# Point mutations in a minibinder against catechol 2,3-dioxygenase

The target was catechol 2,3-dioxygenase.

Target sequence: MDLHLEVVVLPVSDVDRAKEFYKGLGWREDADIVGGDQFRIVQLTPPGSGCSISFGTGVTTMTPGSLQGLLLVTRDIEAARAELLERGAPVSEVFHGSAGRFHPDDPGVRQPGRDPEGRSYQSHAVFSDPDGNGWVLQEITERLPGR

Starting binder sequence: MREKLERAFALLEPLATPKQMRHLRKSILKSADLMANEDGLPEEYVFNIILRFIGFLLQPNADRISAEDRTRVLSEIAAVFSE

Co-folded model of the target and the binder:
Amino acid sequence: MDLHLEVVVLPVSDVDRAKEFYKGLGWREDADIVGGDQFRIVQLTPPGSGCSISFGTGVTTMTPGSLQGLLLVTRDIEAARAELLERGAPVSEVFHGSAGRFHPDDPGVRQPGRDPEGRSYQSHAVFSDPDGNGWVLQEITERLPGR
Amino acid sequence: MREKLERAFALLEPLATPKQMRHLRKSILKSADLMANEDGLPEEYVFNIILRFIGFLLQPNADRISAEDRTRVLSEIAAVFSE
């Protein structure tokens, strides 16, 4: 059985503000559909992704800004960080930390900069959208078996 | 694509208020144009996205839409999109 994660719903408080933020990052608008006064859904897709995000009015009961741990992968984290900063995402400094574990809310586990040995999976940065939904950027240059 | 969307709107019209139809028509046409013409996405993808959101809109409520009517109309729209 093949299953693919297709869409993640994000809780936002201001649909237009969230749309402006993610479109500003270069994410493709797939839909912005209004179904009356109390229903709206926006779908945006990151470049190169088979998975999209959705947000809107009447689409989730989650608290705005409460979703954490959304992960984006890149082959060049410094270049990706620079581009995201230029496009308005408040991306943190690049860091590395405890092997095999990631703790974005604990700065004591972060070591400044890319992994000194250039190891895949070990270099990260983070940013939040305007509501506080949290994203992790991870550098993967070689995939482990099974991925 | 526009012809199939207009046929889908005709199938929806008996189940929606005039205000809902105005909003649906405007937003669906804008989204379809953006996906297909500005971004070059395949028509099948555009229709699959649109059908998904029409399904969310047609949620049953106290006064208007039976589950049977919802299922029938969604099936008819899917058939139009697949022609």

All structures and binding changes described here were computational predictions, not measurements.

## 1. S27D

Binder S27, in helix 2, was replaced with aspartate. Its contacts were unknown, because the starting design could not be placed reliably on the target. The variant was a poorer predicted binder, and the starting design remained the current lead. Its placement was also uncertain, leaving no structural explanation for the decline.

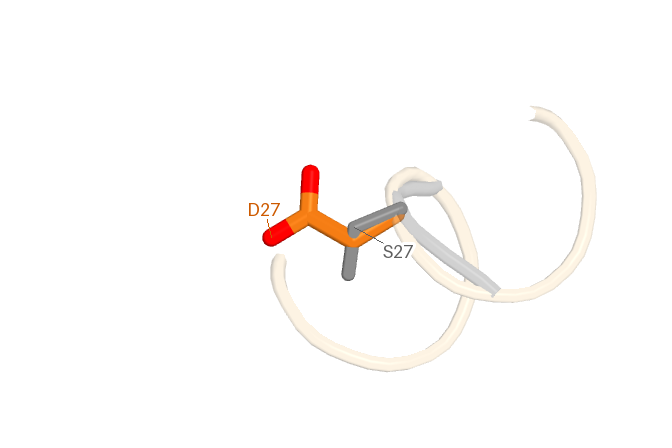
S27D, with the old binder superposed on the new pose, the old side chain in gray and the new in orange; target residues, blue in the close-ups, are too distant to appear here. Only one of the repeated predictions is pictured each time, with dashes for its possible hydrogen bonds; the text counts only contacts that most of the models share.

## 2. M35D

Aspartate was substituted for binder M35, a helix 2 residue with no assignable partners in the starting design. The result was a poorer predicted binder than the current lead, and the mutation was dropped. Neither complex was modelled well enough to suggest why.

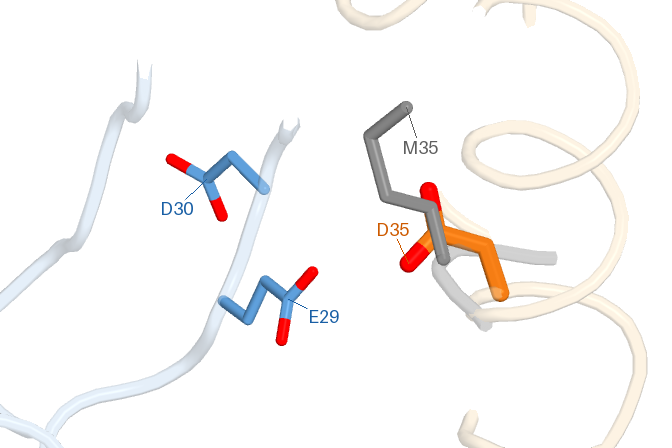
M35D, shown with target E29 and D30.

## 3. S31V

Binder S31, also in helix 2 and without reliably modelled contacts, was changed to valine. This variant was a poorer predicted binder and was not retained. Its position on the target remained unresolved, so the effect of exchanging a hydroxyl for a branched hydrophobic group could not be traced.

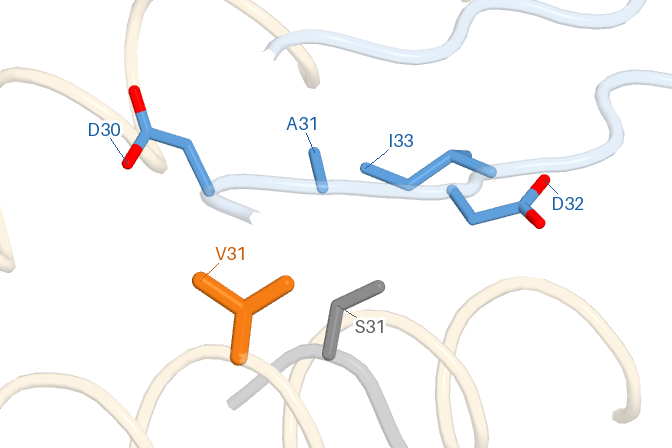
S31V beside target D30, A31, D32 and I33.

## 4. F53A

In helix 3, binder F53, whose contacts were likewise undefined, was shortened to alanine. The variant was a far better predicted binder and became the current lead. It adopted a well-defined pose in which A53 rested against target I33, a strand residue. The phenyl ring had probably been too bulky to let the helix approach this strand, whereas a methyl group could fit against the isoleucine.

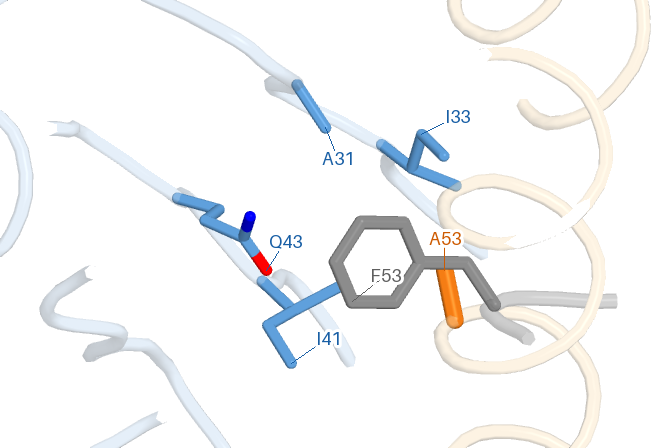
F53A among target A31, I33, I41 and Q43.

## 5. Q20L

Binder Q20 in helix 2, which lay against target G35, was mutated to leucine. This gave a poorer predicted binder, and glutamine was kept. L20 still touched G35, but binder L24 lost its packing against that glycine. The branched side chain may have shifted the helix, with little to gain from a target residue that has no side chain to bury.

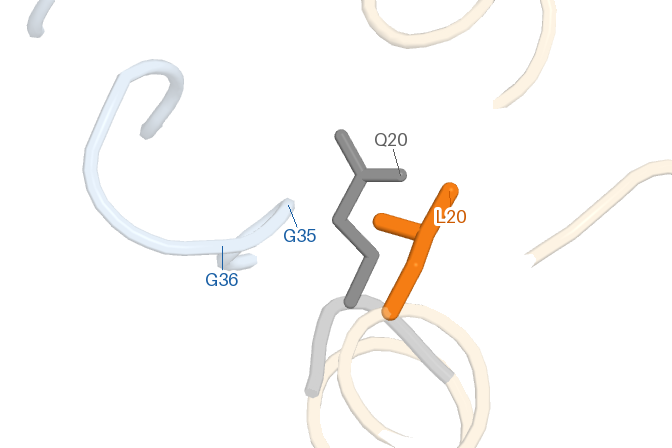
Q20L next to target G35 and G36.

## 6. S27L

Leucine replaced binder S27, which in the current lead contacted target I33 and V34 and formed a hydrogen bond with the V34 backbone. The variant was a far poorer predicted binder and was discarded. It could no longer be docked with confidence. The leucine side chain cannot form hydrogen bonds, and it was probably too large for the space between helix 2 and the target strand.

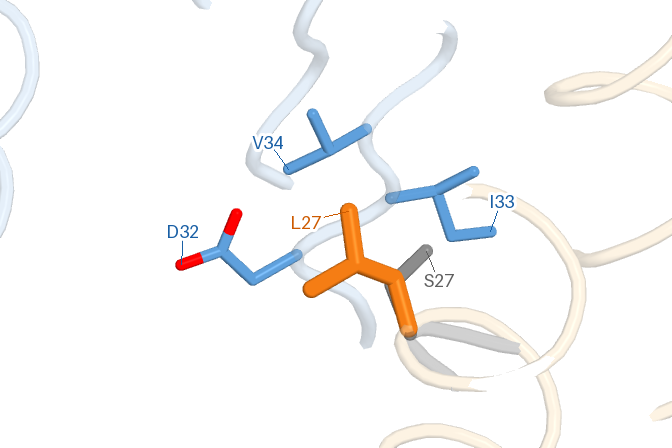
S27L superposed on the earlier design's pose, with target D32, I33 and V34.

## 7. H23D

Binder H23 in helix 2 was changed to aspartate. The histidine had touched target V34 and G36 and hydrogen-bonded to the G36 backbone. A better predicted binder resulted, making F53A+H23D the current lead. D23 kept a hydrogen bond to that backbone and packed against V34 and G35. A compact carboxylate is a good acceptor for a backbone amide and may have suited this glycine-rich stretch better than the imidazole ring.

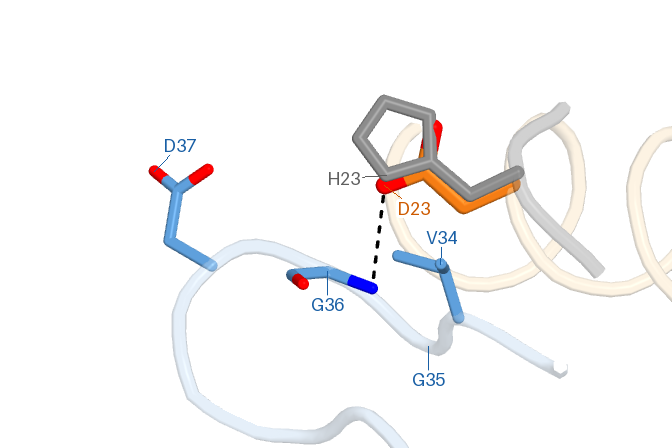
H23D alongside target V34, G35, G36 and D37.

## 8. S27Y

Tyrosine was introduced at binder S27, whose partners were still target I33 and V34, including the hydrogen bond to the V34 backbone. Relative to the current lead, this was a far poorer predicted binder, and serine stayed. No dependable pose was obtained. Although tyrosine has a hydroxyl, its ring presumably crowded the strand and held that group too far out to replace the serine's.

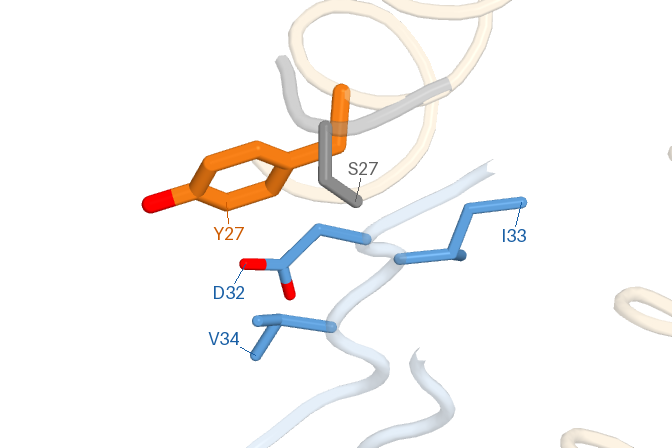
S27Y, shown with target D32, I33 and V34.

## 9. F56H

Binder F56 in helix 3, which packed against target F39, I41 and V59, was mutated to histidine. Predicted binding was essentially unchanged, and the current lead kept F56. H56 maintained the contacts with F39 and I41 but not with the loop residue V59. A smaller, more polar ring thus appeared adequate for this hydrophobic patch.

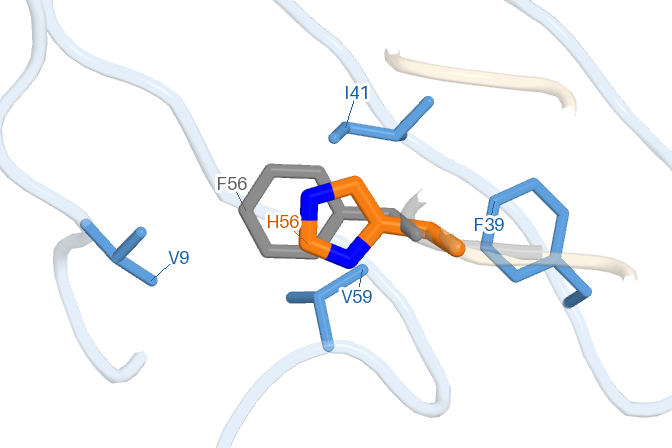
F56H among target V9, F39, I41 and V59.

## 10. M35Y

Tyrosine took the place of binder M35, which lay against target D30. The mutation produced a poorer predicted binder and was not carried forward. Y35 still contacted D30, and binder K19 gained packing with target D37. However, binder D39 lost its contact with target R28, and binder R52 lost its salt bridge to target E6. Accommodating the rigid ring may have disturbed the wider interface, although no single lost contact could be blamed.

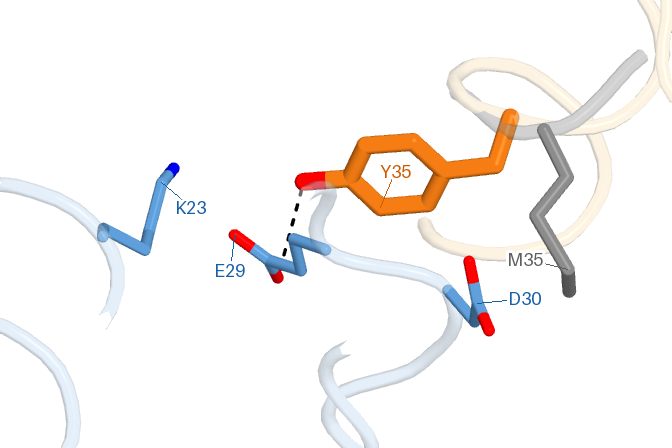
M35Y near target K23, E29 and D30.

## 11. S27L

Binder S27 was changed to leucine in the F53A+H23D background, where the serine touched target I33 and V34 and bonded to the V34 backbone. The variant was a far poorer predicted binder and was set aside. As in variant 6, the binder had no reliable placement. Aspartate at binder position 23 evidently did not offset the likely crowding and the missing hydroxyl.

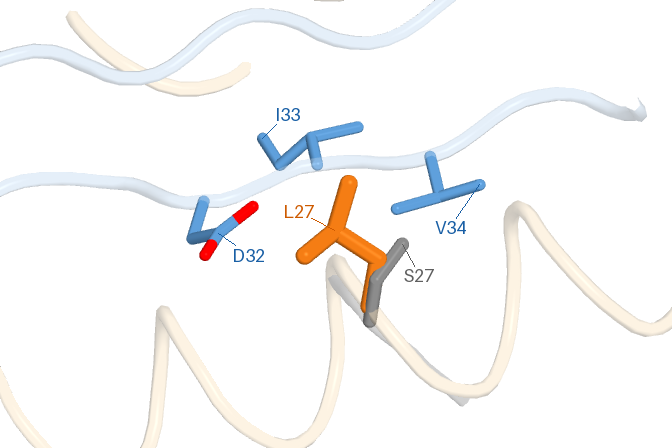
S27L overlaid on the earlier design's pose, beside target D32, I33 and V34.

## 12. S27T

Threonine was substituted for binder S27, which sat against target I33 and V34 and hydrogen-bonded to the latter's backbone. The variant and the current lead were comparable predicted binders, so serine was retained. T27 preserved both the packing and the hydrogen bond. Together with the leucine and tyrosine variants, this suggested that the site had room for an extra methyl group but favored a small residue with a hydroxyl close to the helix.

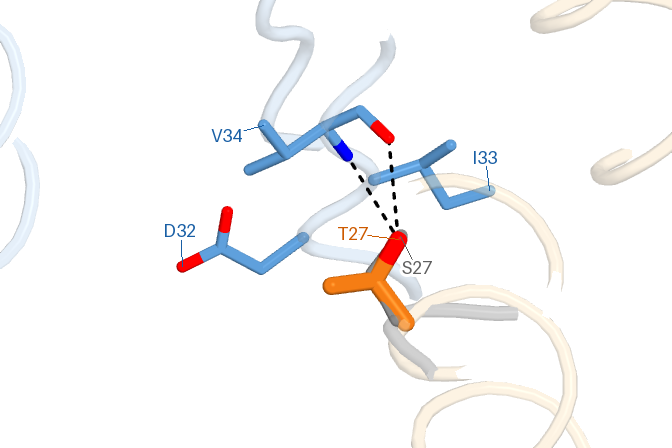
S27T next to target D32, I33 and V34.

## 13. M35I

Binder M35, in contact with target D30, was replaced with isoleucine. This made neither a better nor a poorer predicted binder, and the current lead stood. I35 kept the D30 contact, and binder I49 also reached that residue, while the salt bridge between binder R52 and target E6 disappeared. That bridge was therefore either dispensable or compensated here, and an aliphatic side chain seemed easier to accommodate than tyrosine.

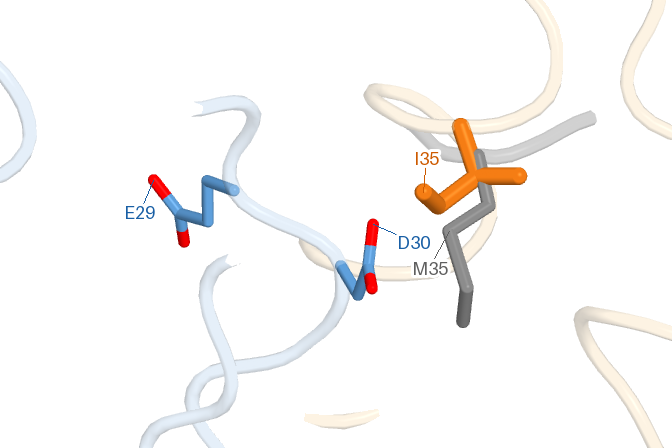
M35I beside target E29 and D30.

## 14. M35K

Lysine was placed at binder position 35, where methionine packed against target D30. The variant was a poorer predicted binder, and M35 was kept. K35 touched target E29 and D30 and hydrogen-bonded to the E29 backbone. Binder K19 and I49 also gained contacts with target G36 and D30, respectively. These additions did not explain the decline. One possibility was the cost of partly burying a charge that formed no salt bridge with either acidic neighbor.

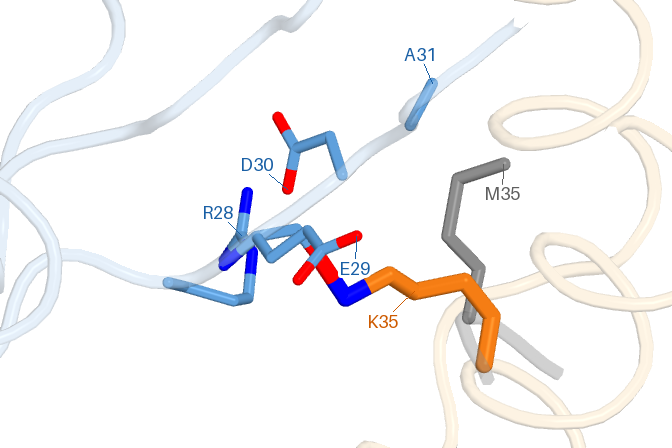
M35K alongside target R28, E29, D30 and A31.

## 15. L57I

Binder L57 in helix 3, which rested on target F39, was changed to its isomer isoleucine. Predicted binding stayed about the same, and the mutation was not adopted. I57 contacted target I33, G35, F39 and I41, and binder F56 gained a contact with target G58. The same hydrophobic volume may simply have been spread over more neighbors without improving the overall fit.

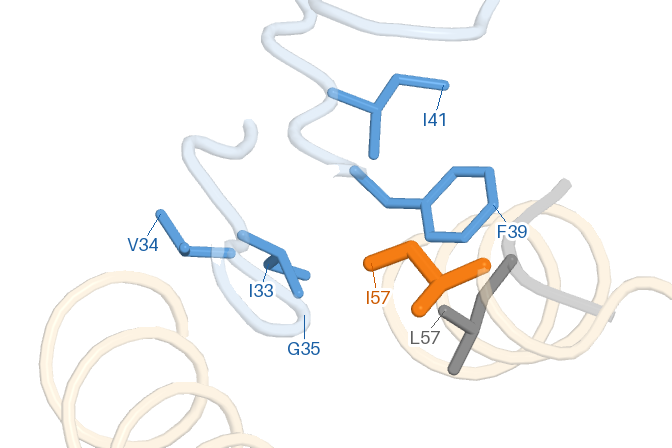
L57I among target I33, V34, G35, F39 and I41.

## 16. P60A

Alanine replaced binder P60, a helix 3 residue that only grazed target G58. The variant was a better predicted binder, and F53A+H23D+P60A became the current lead. A60 packed against target F39. Alanine restores the backbone amide hydrogen that proline lacks, which may have relaxed this part of the helix and brought a methyl group onto the aromatic ring.

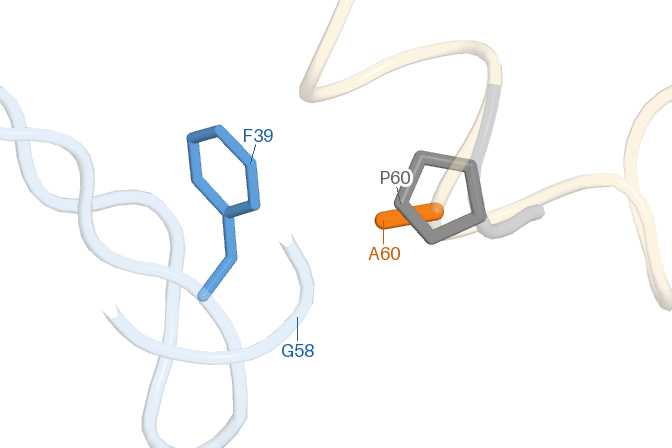
P60A, shown with target F39 and G58.

## 17. L57F

Binder L57, still packed against target F39, was mutated to phenylalanine. This yielded a better predicted binder, and the mutation was added to the current lead. F57 contacted both G35 and F39 of the target, and binder D23 regained the packing against G35 seen in variant 7. The flat ring probably bridged the aromatic F39 and the exposed glycine backbone more effectively than leucine or isoleucine, although isoleucine had been tested only before P60A.

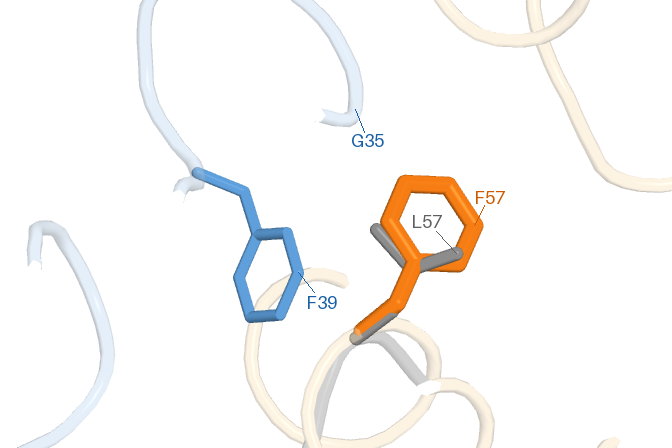
L57F next to target G35 and F39.

## 18. K19Y

Binder K19 in helix 2, which formed a salt bridge with target D37, was changed to tyrosine. The variant was about as good a predicted binder as the current lead, which kept its lysine. Y19 lay against target G36 and D37 and hydrogen-bonded to D37. These interactions may have roughly balanced the loss of the charge pair.

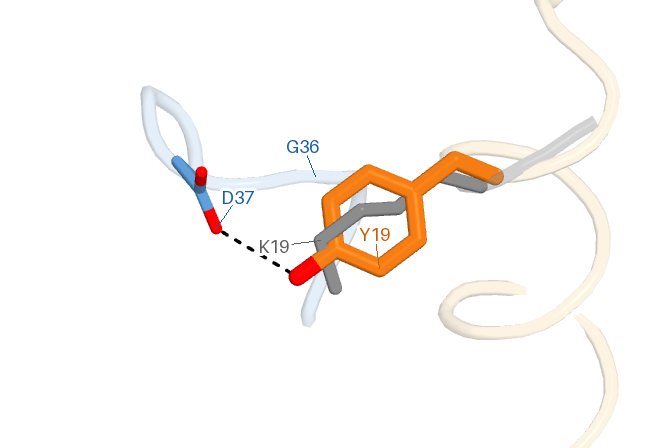
K19Y beside target G36 and D37.

## Best design and interface preferences

The best design carried H23D+F53A+L57F+P60A and was a far better predicted binder than the starting design, with a confidently modelled interface.

Final binder sequence: MREKLERAFALLEPLATPKQMRDLRKSILKSADLMANEDGLPEEYVFNIILRAIGFFLQANADRISAEDRTRVLSEIAAVFSE

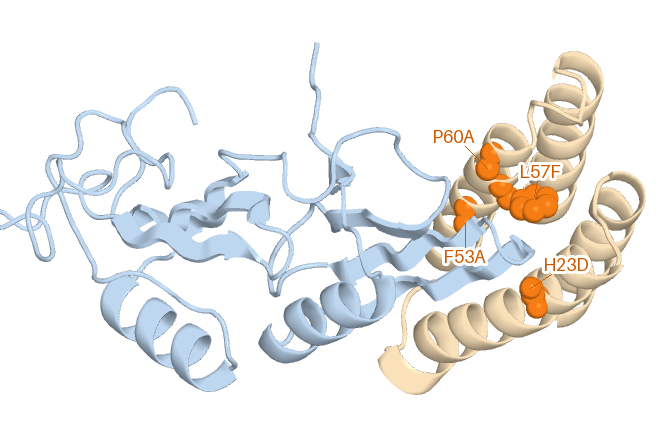
The whole final complex, with the target in pale blue, the binder in pale orange and side chains that differ from the start as orange spheres.

The predictions favored a binder that laid helix 2 closely along target R28 to D37, using short polar side chains to engage the backbone. Binder D23, S27 and S31 hydrogen-bonded to the backbones of target G36, V34 and D32, respectively, and binder L24 made a main-chain hydrogen bond with V34. Binder Q20 and I28 added packing against target G35 and I33. At one end, binder K19 paired with target D37, where tyrosine served about equally well. At the other, binder L34 and M35 met target E29 and D30, binder D39 and L41 touched target R28, and binder Y45 hydrogen-bonded to R28 and D30.

On helix 3, the predictions favored side chains sized to the hydrophobic surface around target I33, F39 and I41. Alanine at binder position 53 gave the only large predicted gain from a single mutation, and alanine at 60 and phenylalanine at 57 each improved on it. Position 56 accepted phenylalanine or histidine. Binder R52 hydrogen-bonded to target Q43, although its importance, like that of the other unmutated positions, was not tested.

The predictions most strongly disfavored bulk where the helices approached the target strand: phenylalanine at binder position 53, and leucine or tyrosine at 27, where serine or threonine was preferred. They also disfavored leucine in place of binder Q20, and tyrosine or lysine at position 35, which was better served by an uncharged, nonaromatic side chain such as methionine or isoleucine.